# Tuning a nanobody against Cmr5

Our target was Cmr5, a small helical subunit of the type III-B CRISPR complex. The site was a patch of helices and neighbouring loops, mixing nonpolar surface with charged side chains. Every structure you will meet was computed, and every binding outcome was predicted from those models rather than measured.

Here is the target: MEPYNLIKESIELYDRIYRSIISKLQDEKKVSNLESSLRARSREMPSLIQEIGLIGALSYCFSKGSEYEEIIKIIEGESNKDKIKEYAKKTDAGYSIYLYILLNAINHTKLLQVEINKPYEAIKQLSINLNKTRIIERMIFPYLLQIKRLCEASLRSGEEV

And the starting nanobody: QVQLVESGGGLVQAGGSLRLSCAASGRTPKPLTYGWFRQAPGKEREFVAAISVILGTTYYADSVKGRFTISRDNAKNTVYLQMNSLKPEDTAVYYCAASYRLFISTDEEDYDYWGQGTQVTVSS

Structure prediction before any mutation:
């Protein structure tokens, strides 16, 4: 996969996330916890991957986030206003959205195909394919930096409330 | 929930210039793309120019390339349309529009918020 193609894929993924969930946050007077959580994760995770590796970062997002299956349903097309309102208040929703970003980034490398809705199985696949995992880690770094730039430019921080 | 207010329209002689402004307000998530459309009497509304304020890309209708420039002031949440070398054919109501899409679209259906419009009249 050429690095330019990965950057394009990251922008297209972020567009989907923004339109499906971020654009539907209707907190007129304060920054939503989801928005600030995702922004924070986008700043932290590239460095975390360098420190503990991709498997470690995936495990961290999986353990910290909740209701991942419902979040991917919303992002992938199942509109649910009540769930979006619930997630606007959650401080841990950013971990689940970032887990979604990581799993898509892995797939966009074309070196390994993981099931987006089965993060535990994805972790297992990476664990038994360590050579590919190391290559994937390097390939997705520009992808994740682009996500960070998009989040910093488009999302509000909780400090601005 | 985003509100868009256009300003800067008016009457100008052919060959002249005008600068349109579009101020965005509201505390909703930020729109990522802004566009200008126009509607002349007896015609359908048409795309003029757009900017992706996150990606920094711009796009222009062929009829205005080289004469119009779209730009943005990040600090003021304001998008501008600089219109130079104006022709009577540019006479129209100009509308600002905003979208949550990252990518520019020329299709008015892809824009989520619209201003009320500002009249531009170019006399011959």
């Amino acid at each position: 996969m050429e690095p330019y193609n990965l950057i394009k894929e990251s922008i297209e993924l972020y567009d989907r996330i923004y339109r499906s969930i971020i654009s539907k946050l209707q907190d007129e007077k304060k920054v939503s916890n989801l928005e600030s959580s995702l922004r924070a994760r986008s700043r932290e995770m590239p460095s975390l991957i360098q420190e503990i590796g991709l498997i470690g970062a995936l495990s961290y997002c999986f353990s910290k986030g909740s209701e991942y299956e419902e979040i991917i349903k919303i992002i992938e097309g199942e509109s649910n206003k009540d769930k979006i309102k619930e997630y606007a208040k959650k401080t841990d929703a950013g971990y689940s959205i970032y887990l979604y970003i990581l799993l898509n980034a892995i797939n966009h490398t074309k070196l390994l195909q993981v099931e987006i809705n089965k993060p535990y199985e994805a972790i297992k696949q990476l664990s038994i394919n360590l050579n590919k995992t190391r290559i994937i880690e390097r390939m997705i770094f520009p992808y994740l930096l682009q996500i960070k730039r998009l989040c910093e430019a488009s999302l509000r921080s909780g400090e601005e409330v | 929930q985003v509100q868009l207010v256009e300003s800067g329209g008016g009457l100008v002689q052919a060959g002249g210039s005008l600068r349109l402004s579009c101020a965005a307000s509201g505390r909703t998530p930020k729109p990522l793309t802004y566009g200008w459309f126009r509607q002349a009497p007896g015609k359908e509304r048409e795309f003029v120019a757009a900017i992706s304020v996150i990606l920094g890309t711009t796009y222009y209708a062929d009829s205005v390339k080289g004469r119009f420039t779209i730009s943005r002031d990040n600090a003021k949440n304001t998008v501008y349309l600089q219109m130079n070398s104006l022709k009577p054919e540019d006479t129209a109501v100009y509308y600002c529009a905003a979208s949550y899409r990252l990518f520019i679209s020329t299709d008015e259906e892809d824009y989520d918020y619209w201003g009320q419009g500002t009249q531009v009249t170019v006399s011959s």

Numbering runs sequentially along each chain, not by antibody convention. At the start, the binder's CDR1 loop reached across target Tyr18 and Ser23, CDR2 met target Ile11, Ala153 and Ser154, and CDR3 lay along the target from Ile11 to Ser23. Each trial introduced mutations into the binder, always building on the best design so far.

## Trial 1

We begin with Leu32Thr and Leu102Tyr. Binder Leu32 rested against target Tyr18, while binder Leu102 touched target Ile11, Tyr14 and Asp15, hydrogen bonding to Asp15 through its backbone.

Put simply, the pair made this binder stick much less tightly in the prediction, and was discarded. No reliable binding arrangement emerged. Shrinking one leucine and enlarging the other may have spoiled the fit, but we cannot separate their effects.

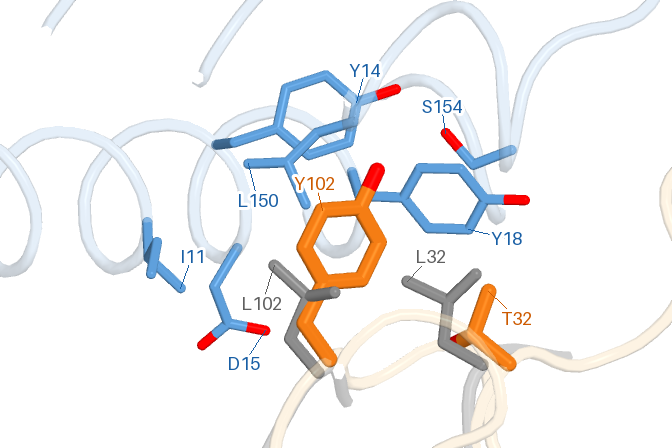
Leu102Tyr and Leu32Thr are overlaid on the earlier pose, with old side chains gray, new ones orange, and target residues including Ile11, Tyr14 and Tyr18 blue. Each close-up shows one of several predicted models, with close polar atoms joined by dashes; the description keeps to bonds found in a majority of the models.

## Trial 2

Next came Leu32Ile, Leu55Ile, Arg101Lys and Phe103Pro. Binder Leu32 touched target Tyr18, Leu55 met target Ile11, Arg101 lay against the likewise positive target Arg19, and Phe103 covered target Ile11, Glu12 and Asp15.

With these mutations, the binder was expected to bind far less avidly, so the starting design stayed. Its placement became uncertain. Proline, which constrains the backbone and lacks an amide hydrogen, was a plausible culprit, though untested alone.

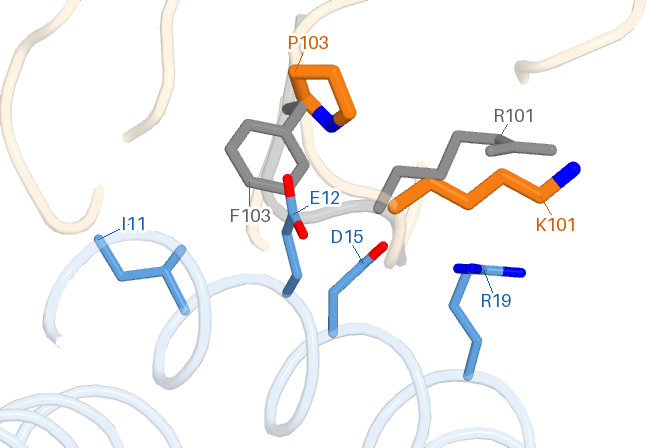
Phe103Pro and Arg101Lys are overlaid on the earlier pose beside target Ile11, Glu12, Asp15 and Arg19.

## Trial 3

Now consider Leu102Phe alone. This CDR3 leucine sat against target Ile11, Tyr14 and Asp15.

Once the phenylalanine was present, the binder's predicted hold loosened, and leucine was retained. The model offered no trustworthy contacts. Both residues are hydrophobic, so the trouble probably lay in accommodating a broad, rigid ring.

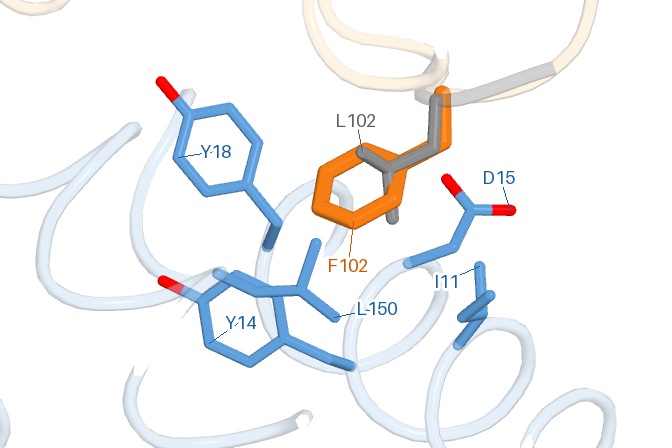
Leu102Phe is shown with target Ile11, Tyr14, Asp15, Tyr18 and Leu150.

## Trial 4

Leu32Phe made the same exchange in CDR1, where the leucine leaned on target Tyr18.

This variant was predicted to be a far worse binder than the best design so far, and was dropped. It found no convincing position on the target. You might imagine the two rings stacking, but stacking needs room and the proper angle, which this spot may not have offered.

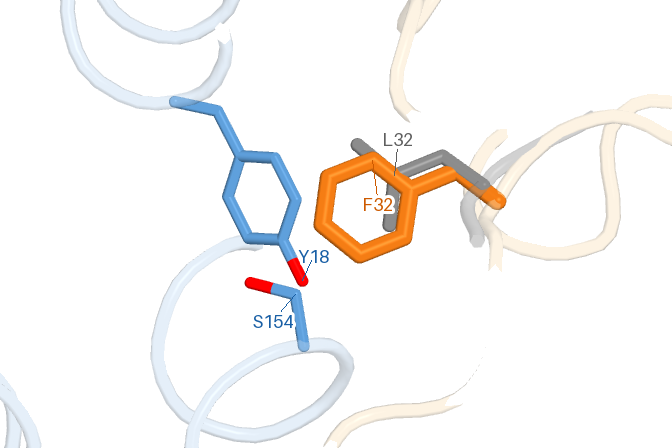
Leu32Phe is overlaid on the earlier pose near target Tyr18 and Ser154.

## Trial 5

Pro29Ala, Leu55Ile, Tyr100Asn and Arg101His spanned all three loops. Binder Pro29 touched target Ile22, Ser23 and Leu25, and Tyr100 touched target Tyr18 and Ser23. Binder Leu55 and Arg101 met target Ile11 and Arg19, respectively.

With these in place, computed binding was much weaker than for the best design so far, and none was kept. The interface could not be located reliably. Losing proline's rigidity and some packing surface may have contributed, but no single mutation could be blamed.

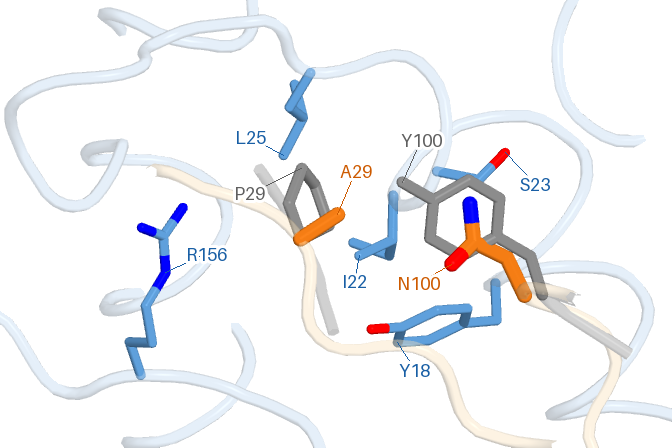
Tyr100Asn and Pro29Ala are overlaid on the earlier pose near target Tyr18, Ile22, Ser23 and Leu25.

## Trial 6

Leu102Thr and Phe103Ile changed CDR3 neighbours that together covered target Ile11, Glu12, Tyr14 and Asp15.

Predicted affinity decreased sharply relative to the best design so far, and the pair was set aside. The modelled complex was too uncertain to read. Both side chains became smaller, and one became polar, perhaps leaving too little hydrophobic cover for the helix.

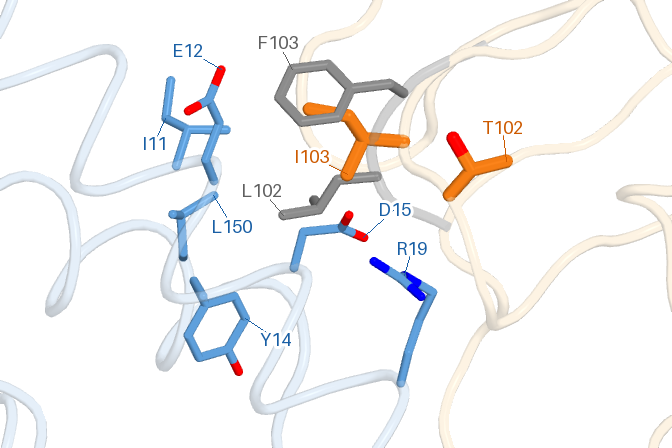
Phe103Ile and Leu102Thr are overlaid on the earlier pose beside target Ile11, Glu12, Tyr14 and Asp15.

## Trial 7

Let us turn to CDR2 and Ile54Gln. The isoleucine nestled against target Ala153 and Ser154.

In short, this mutation made the modelled binder stick far less tightly, so isoleucine stayed. No dependable arrangement emerged. A compact, branched side chain probably suited those small target residues better than a longer one with a polar tip.

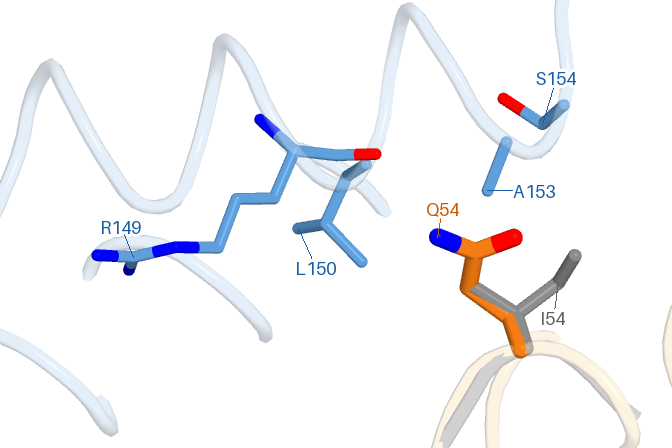
Ile54Gln is overlaid on the earlier pose near target Arg149, Leu150, Ala153 and Ser154.

## Trial 8

Leu102Ile brings us back to the leucine facing target Ile11, Tyr14 and Asp15.

With isoleucine, the binder was predicted to bind more avidly, and this became the best design so far. Binder Ile102 kept the same partners and the backbone hydrogen bond to target Asp15, so the contacts alone did not explain the gain. Moving the branch nearer the backbone, at unchanged size and hydrophobicity, may have refined the fit or steadied the loop.

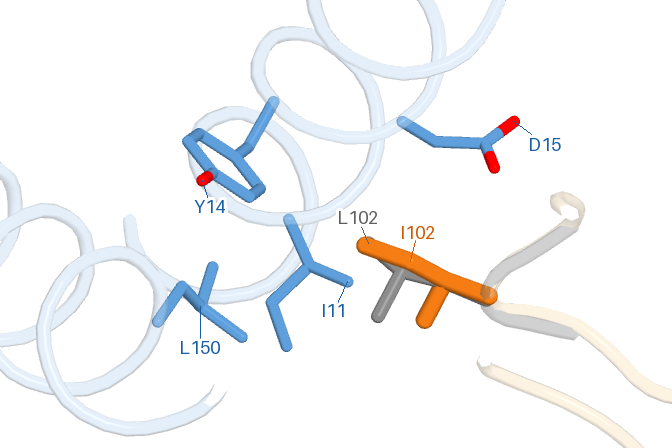
Leu102Ile is shown with target Ile11, Tyr14, Asp15 and Leu150.

## Trial 9

Thr28Ser and Lys30Arg came next, in CDR1. Binder Thr28 touched target Arg156, and the backbone of binder Lys30 hydrogen bonded to target Tyr18.

With both present, the binder's computed hold tightened, and both were carried forward. Binder Ser28 hydrogen bonded to target Gln26 and, through its backbone, to target Arg156. Binder Arg30 kept the Tyr18 bond, bonded to the backbone of target Ala153, touched target Ser154 and formed a salt bridge with target Glu160. Binder Pro29 also picked up target Leu25. The richer polar network probably helped, though the credit belonged to the pair.

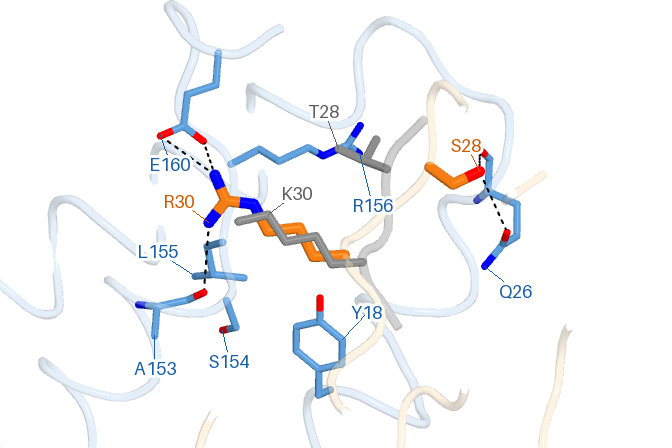
Lys30Arg and Thr28Ser are shown with target Tyr18, Gln26, Ala153, Arg156 and Glu160.

## Trial 10

Here Phe103Ile was tried alone, replacing the ring that covered target Ile11, Glu12 and Asp15.

The variant was a worse predicted binder than the best design so far, and was not adopted. Binder Ile103 only grazed target Glu12 and Asp15 and no longer reached Ile11. CDR1 also lost contacts with target Leu25, Ser154 and Arg156. In this version of the loop, the smaller side chain apparently could not replace the ring's packing.

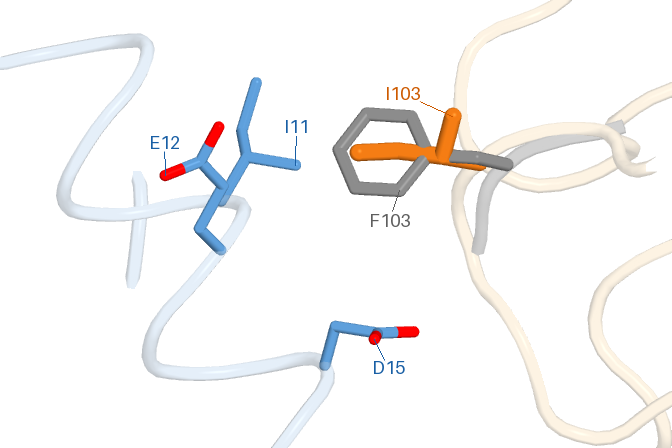
Phe103Ile is shown with target Ile11, Glu12 and Asp15.

## Trial 11

Now take Arg27Tyr, Ser28Thr, Arg30Asn and Tyr100Val. Binder Arg27 lightly brushed target Gln26, Asp27 and Arg156, while Ser28 and Arg30 held the polar network from trial 9. Binder Tyr100 lay against target Tyr18 and Ser23 and hydrogen bonded to target Gln26.

With this set in place, modelled binding was far weaker, and the best design so far stood. The new contacts were unclear. Asparagine is short and neutral and could not reproduce arginine's salt bridge, which may have been part of the cost.

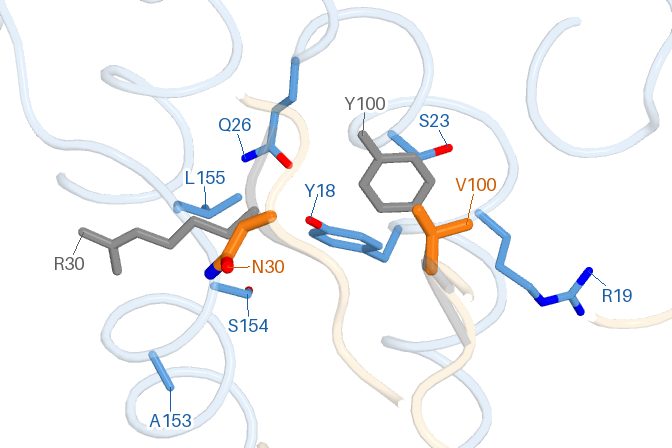
Arg30Asn and Tyr100Val are shown with target Tyr18, Ser23, Gln26, Ala153 and Ser154.

## Trial 12

Ser28Gly and Leu55Phe arrived with two reversions, Arg30Lys and Ile102Leu. Binder Ser28 and Arg30 had partners including target Gln26 and Glu160. Binder Leu55 touched target Ile11, and Ile102 touched target Ile11, Tyr14 and Asp15.

Following these mutations, expected affinity fell steeply, and the set was rejected. Binder Gly28 and Lys30 kept their backbone bonds, and Lys30 touched target Arg156, but their links to target Gln26, Ala153, Ser154 and Glu160 disappeared. Binder Phe55 still met target Ile11, while Leu102 traded that partner for target Leu150. Undoing earlier gains probably contributed.

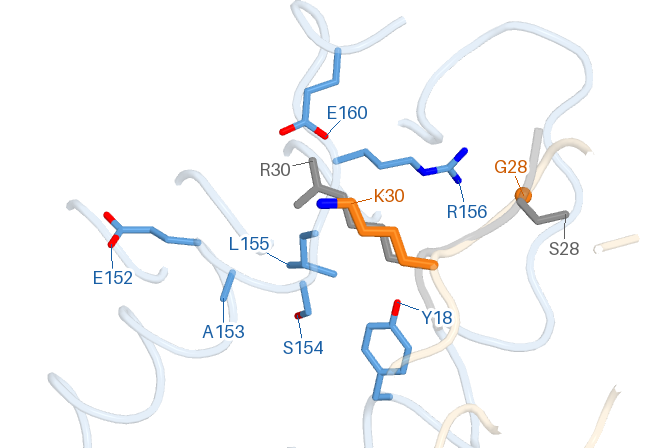
Arg30Lys and Ser28Gly are shown with target Tyr18, Ala153, Arg156 and Glu160.

## Trial 13

Arg27Thr and Ile54Tyr followed. Binder Arg27 skimmed target Gln26, Asp27 and Arg156, whereas binder Ile54 sat against target Ala153 and Ser154.

Put simply, the pair was predicted to make the binder stick much less tightly, and neither was kept. No clear docking position emerged. Tyrosine may have been too large here, consistent with trial 7 in suggesting a preference for something compact and nonpolar, although Arg27Thr could also have mattered.

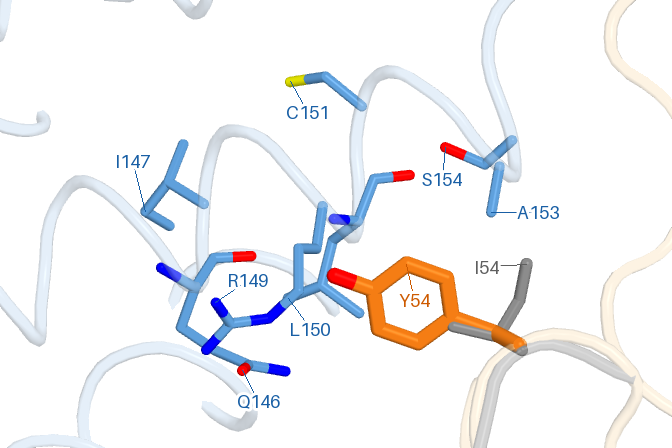
Ile54Tyr is overlaid on the earlier pose near target Arg149, Leu150, Ala153 and Ser154.

## Trial 14

Consider Thr33Val, Ser99Ala, Tyr100Gly and Phe103Ile together. Binder Thr33 and Ser99 had no consistent target partners. Binder Tyr100 engaged target Tyr18, Ser23 and Gln26, and Phe103 covered target Ile11, Glu12 and Asp15.

With these mutations, the binder was expected to bind more avidly, and it became the best design so far. Binder Val33 and Ala99 still made no lasting contact, and Gly100 only brushed the target. But binder Ile103 now kept the ring's partners and added a backbone hydrogen bond to target Asp15. Binder Arg101 gained a salt bridge to that same aspartate, and Ile102 reached target Tyr18. Meanwhile, CDR1 gave up contacts, including those with target Ile22 and Arg156.

Remember that Phe103Ile alone had weakened predicted binding, so its companions mattered. Perhaps glycine's flexibility let CDR3 settle differently against the helix, but no variant isolated that effect.

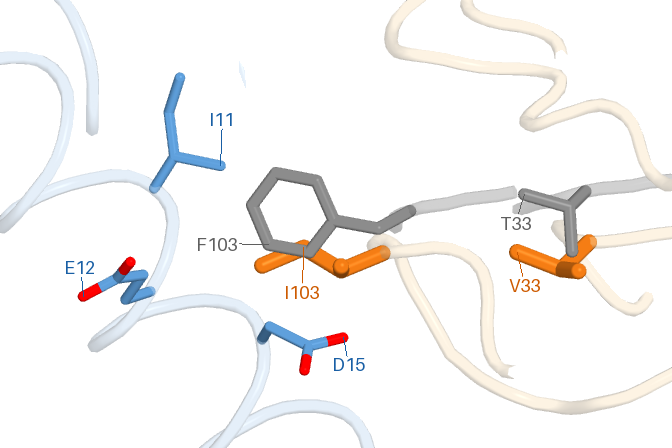
Phe103Ile and Thr33Val are shown with target Ile11, Glu12 and Asp15.

## Trial 15

This trial combined Ser28Leu, Pro29Thr, Arg30Leu and Ile54Phe. Binder Pro29 rested on target Gln26, which Ser28 and Arg30 now only grazed, with Arg30 also brushing target Tyr18. Binder Ile54 touched target Ala153.

Once these were present, the binder's predicted hold loosened greatly, and they were dropped. Binder Leu28 and Thr29 had no stable partners, Leu30 took over target Gln26, and Phe54 still touched target Ala153. Binder Leu32 lost target Ser154. A less rigid CDR1 or extra bulk at position 54 may have disturbed the fit.

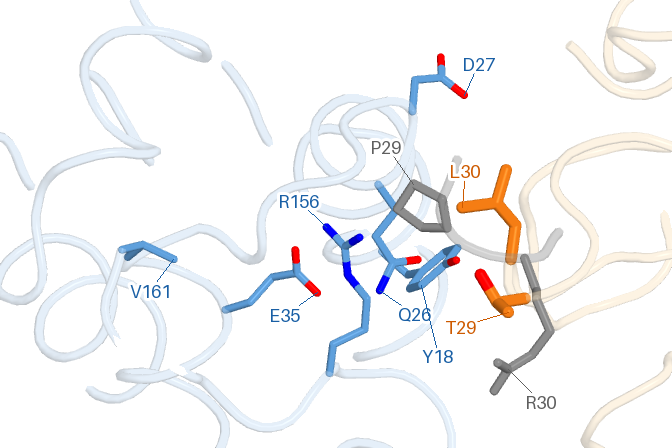
Arg30Leu and Pro29Thr are shown with target Tyr18, Gln26, Asp27 and Arg156.

## What this target wants from a binder

The overall best design came from trial 14, with a confidently modelled interface and far better predicted binding than the start. It carried Thr28Ser, Lys30Arg, Thr33Val, Ser99Ala, Tyr100Gly, Leu102Ile and Phe103Ile.

Here is its sequence: QVQLVESGGGLVQAGGSLRLSCAASGRSPRPLVYGWFRQAPGKEREFVAAISVILGTTYYADSVKGRFTISRDNAKNTVYLQMNSLKPEDTAVYYCAAAGRIIISTDEEDYDYWGQGTQVTVSS

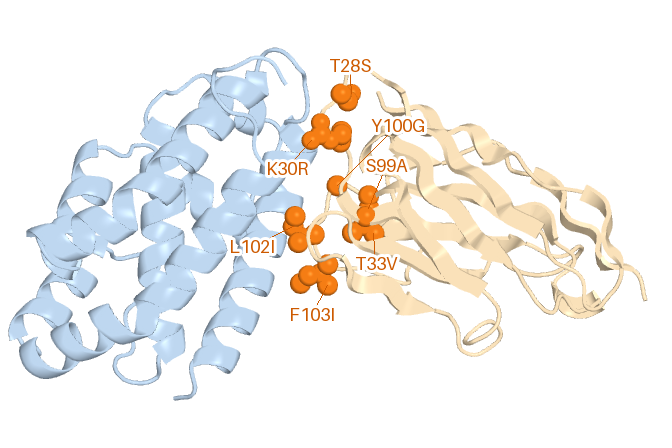
The whole final complex is shown with the target pale blue, the binder pale orange, and side chains that differ from the start as orange spheres.

So what should you take away? The predictions favored a CDR3 that covered target Ile11, Tyr14 and Tyr18 with aliphatic side chains, while engaging target Asp15 through backbone hydrogen bonds and binder Arg101. At binder position 102, isoleucine beat leucine, which beat phenylalanine. At 103, isoleucine was favored only in the company of Val33, Ala99 and Gly100.

Around that core, the predictions favored modestly sized nonpolar binder residues: Pro29 on target Gln26, Leu32 on target Tyr18, Ile54 on target Ala153 and Leu55 on target Ile11. Binder Ser28 and Arg30 helped as a pair, although their contacts later faded. The models argued against phenylalanine at binder positions 32 and 102 and glutamine at 54, and, less certainly because other mutations came along, against aromatic rings at 54 and proline at 103.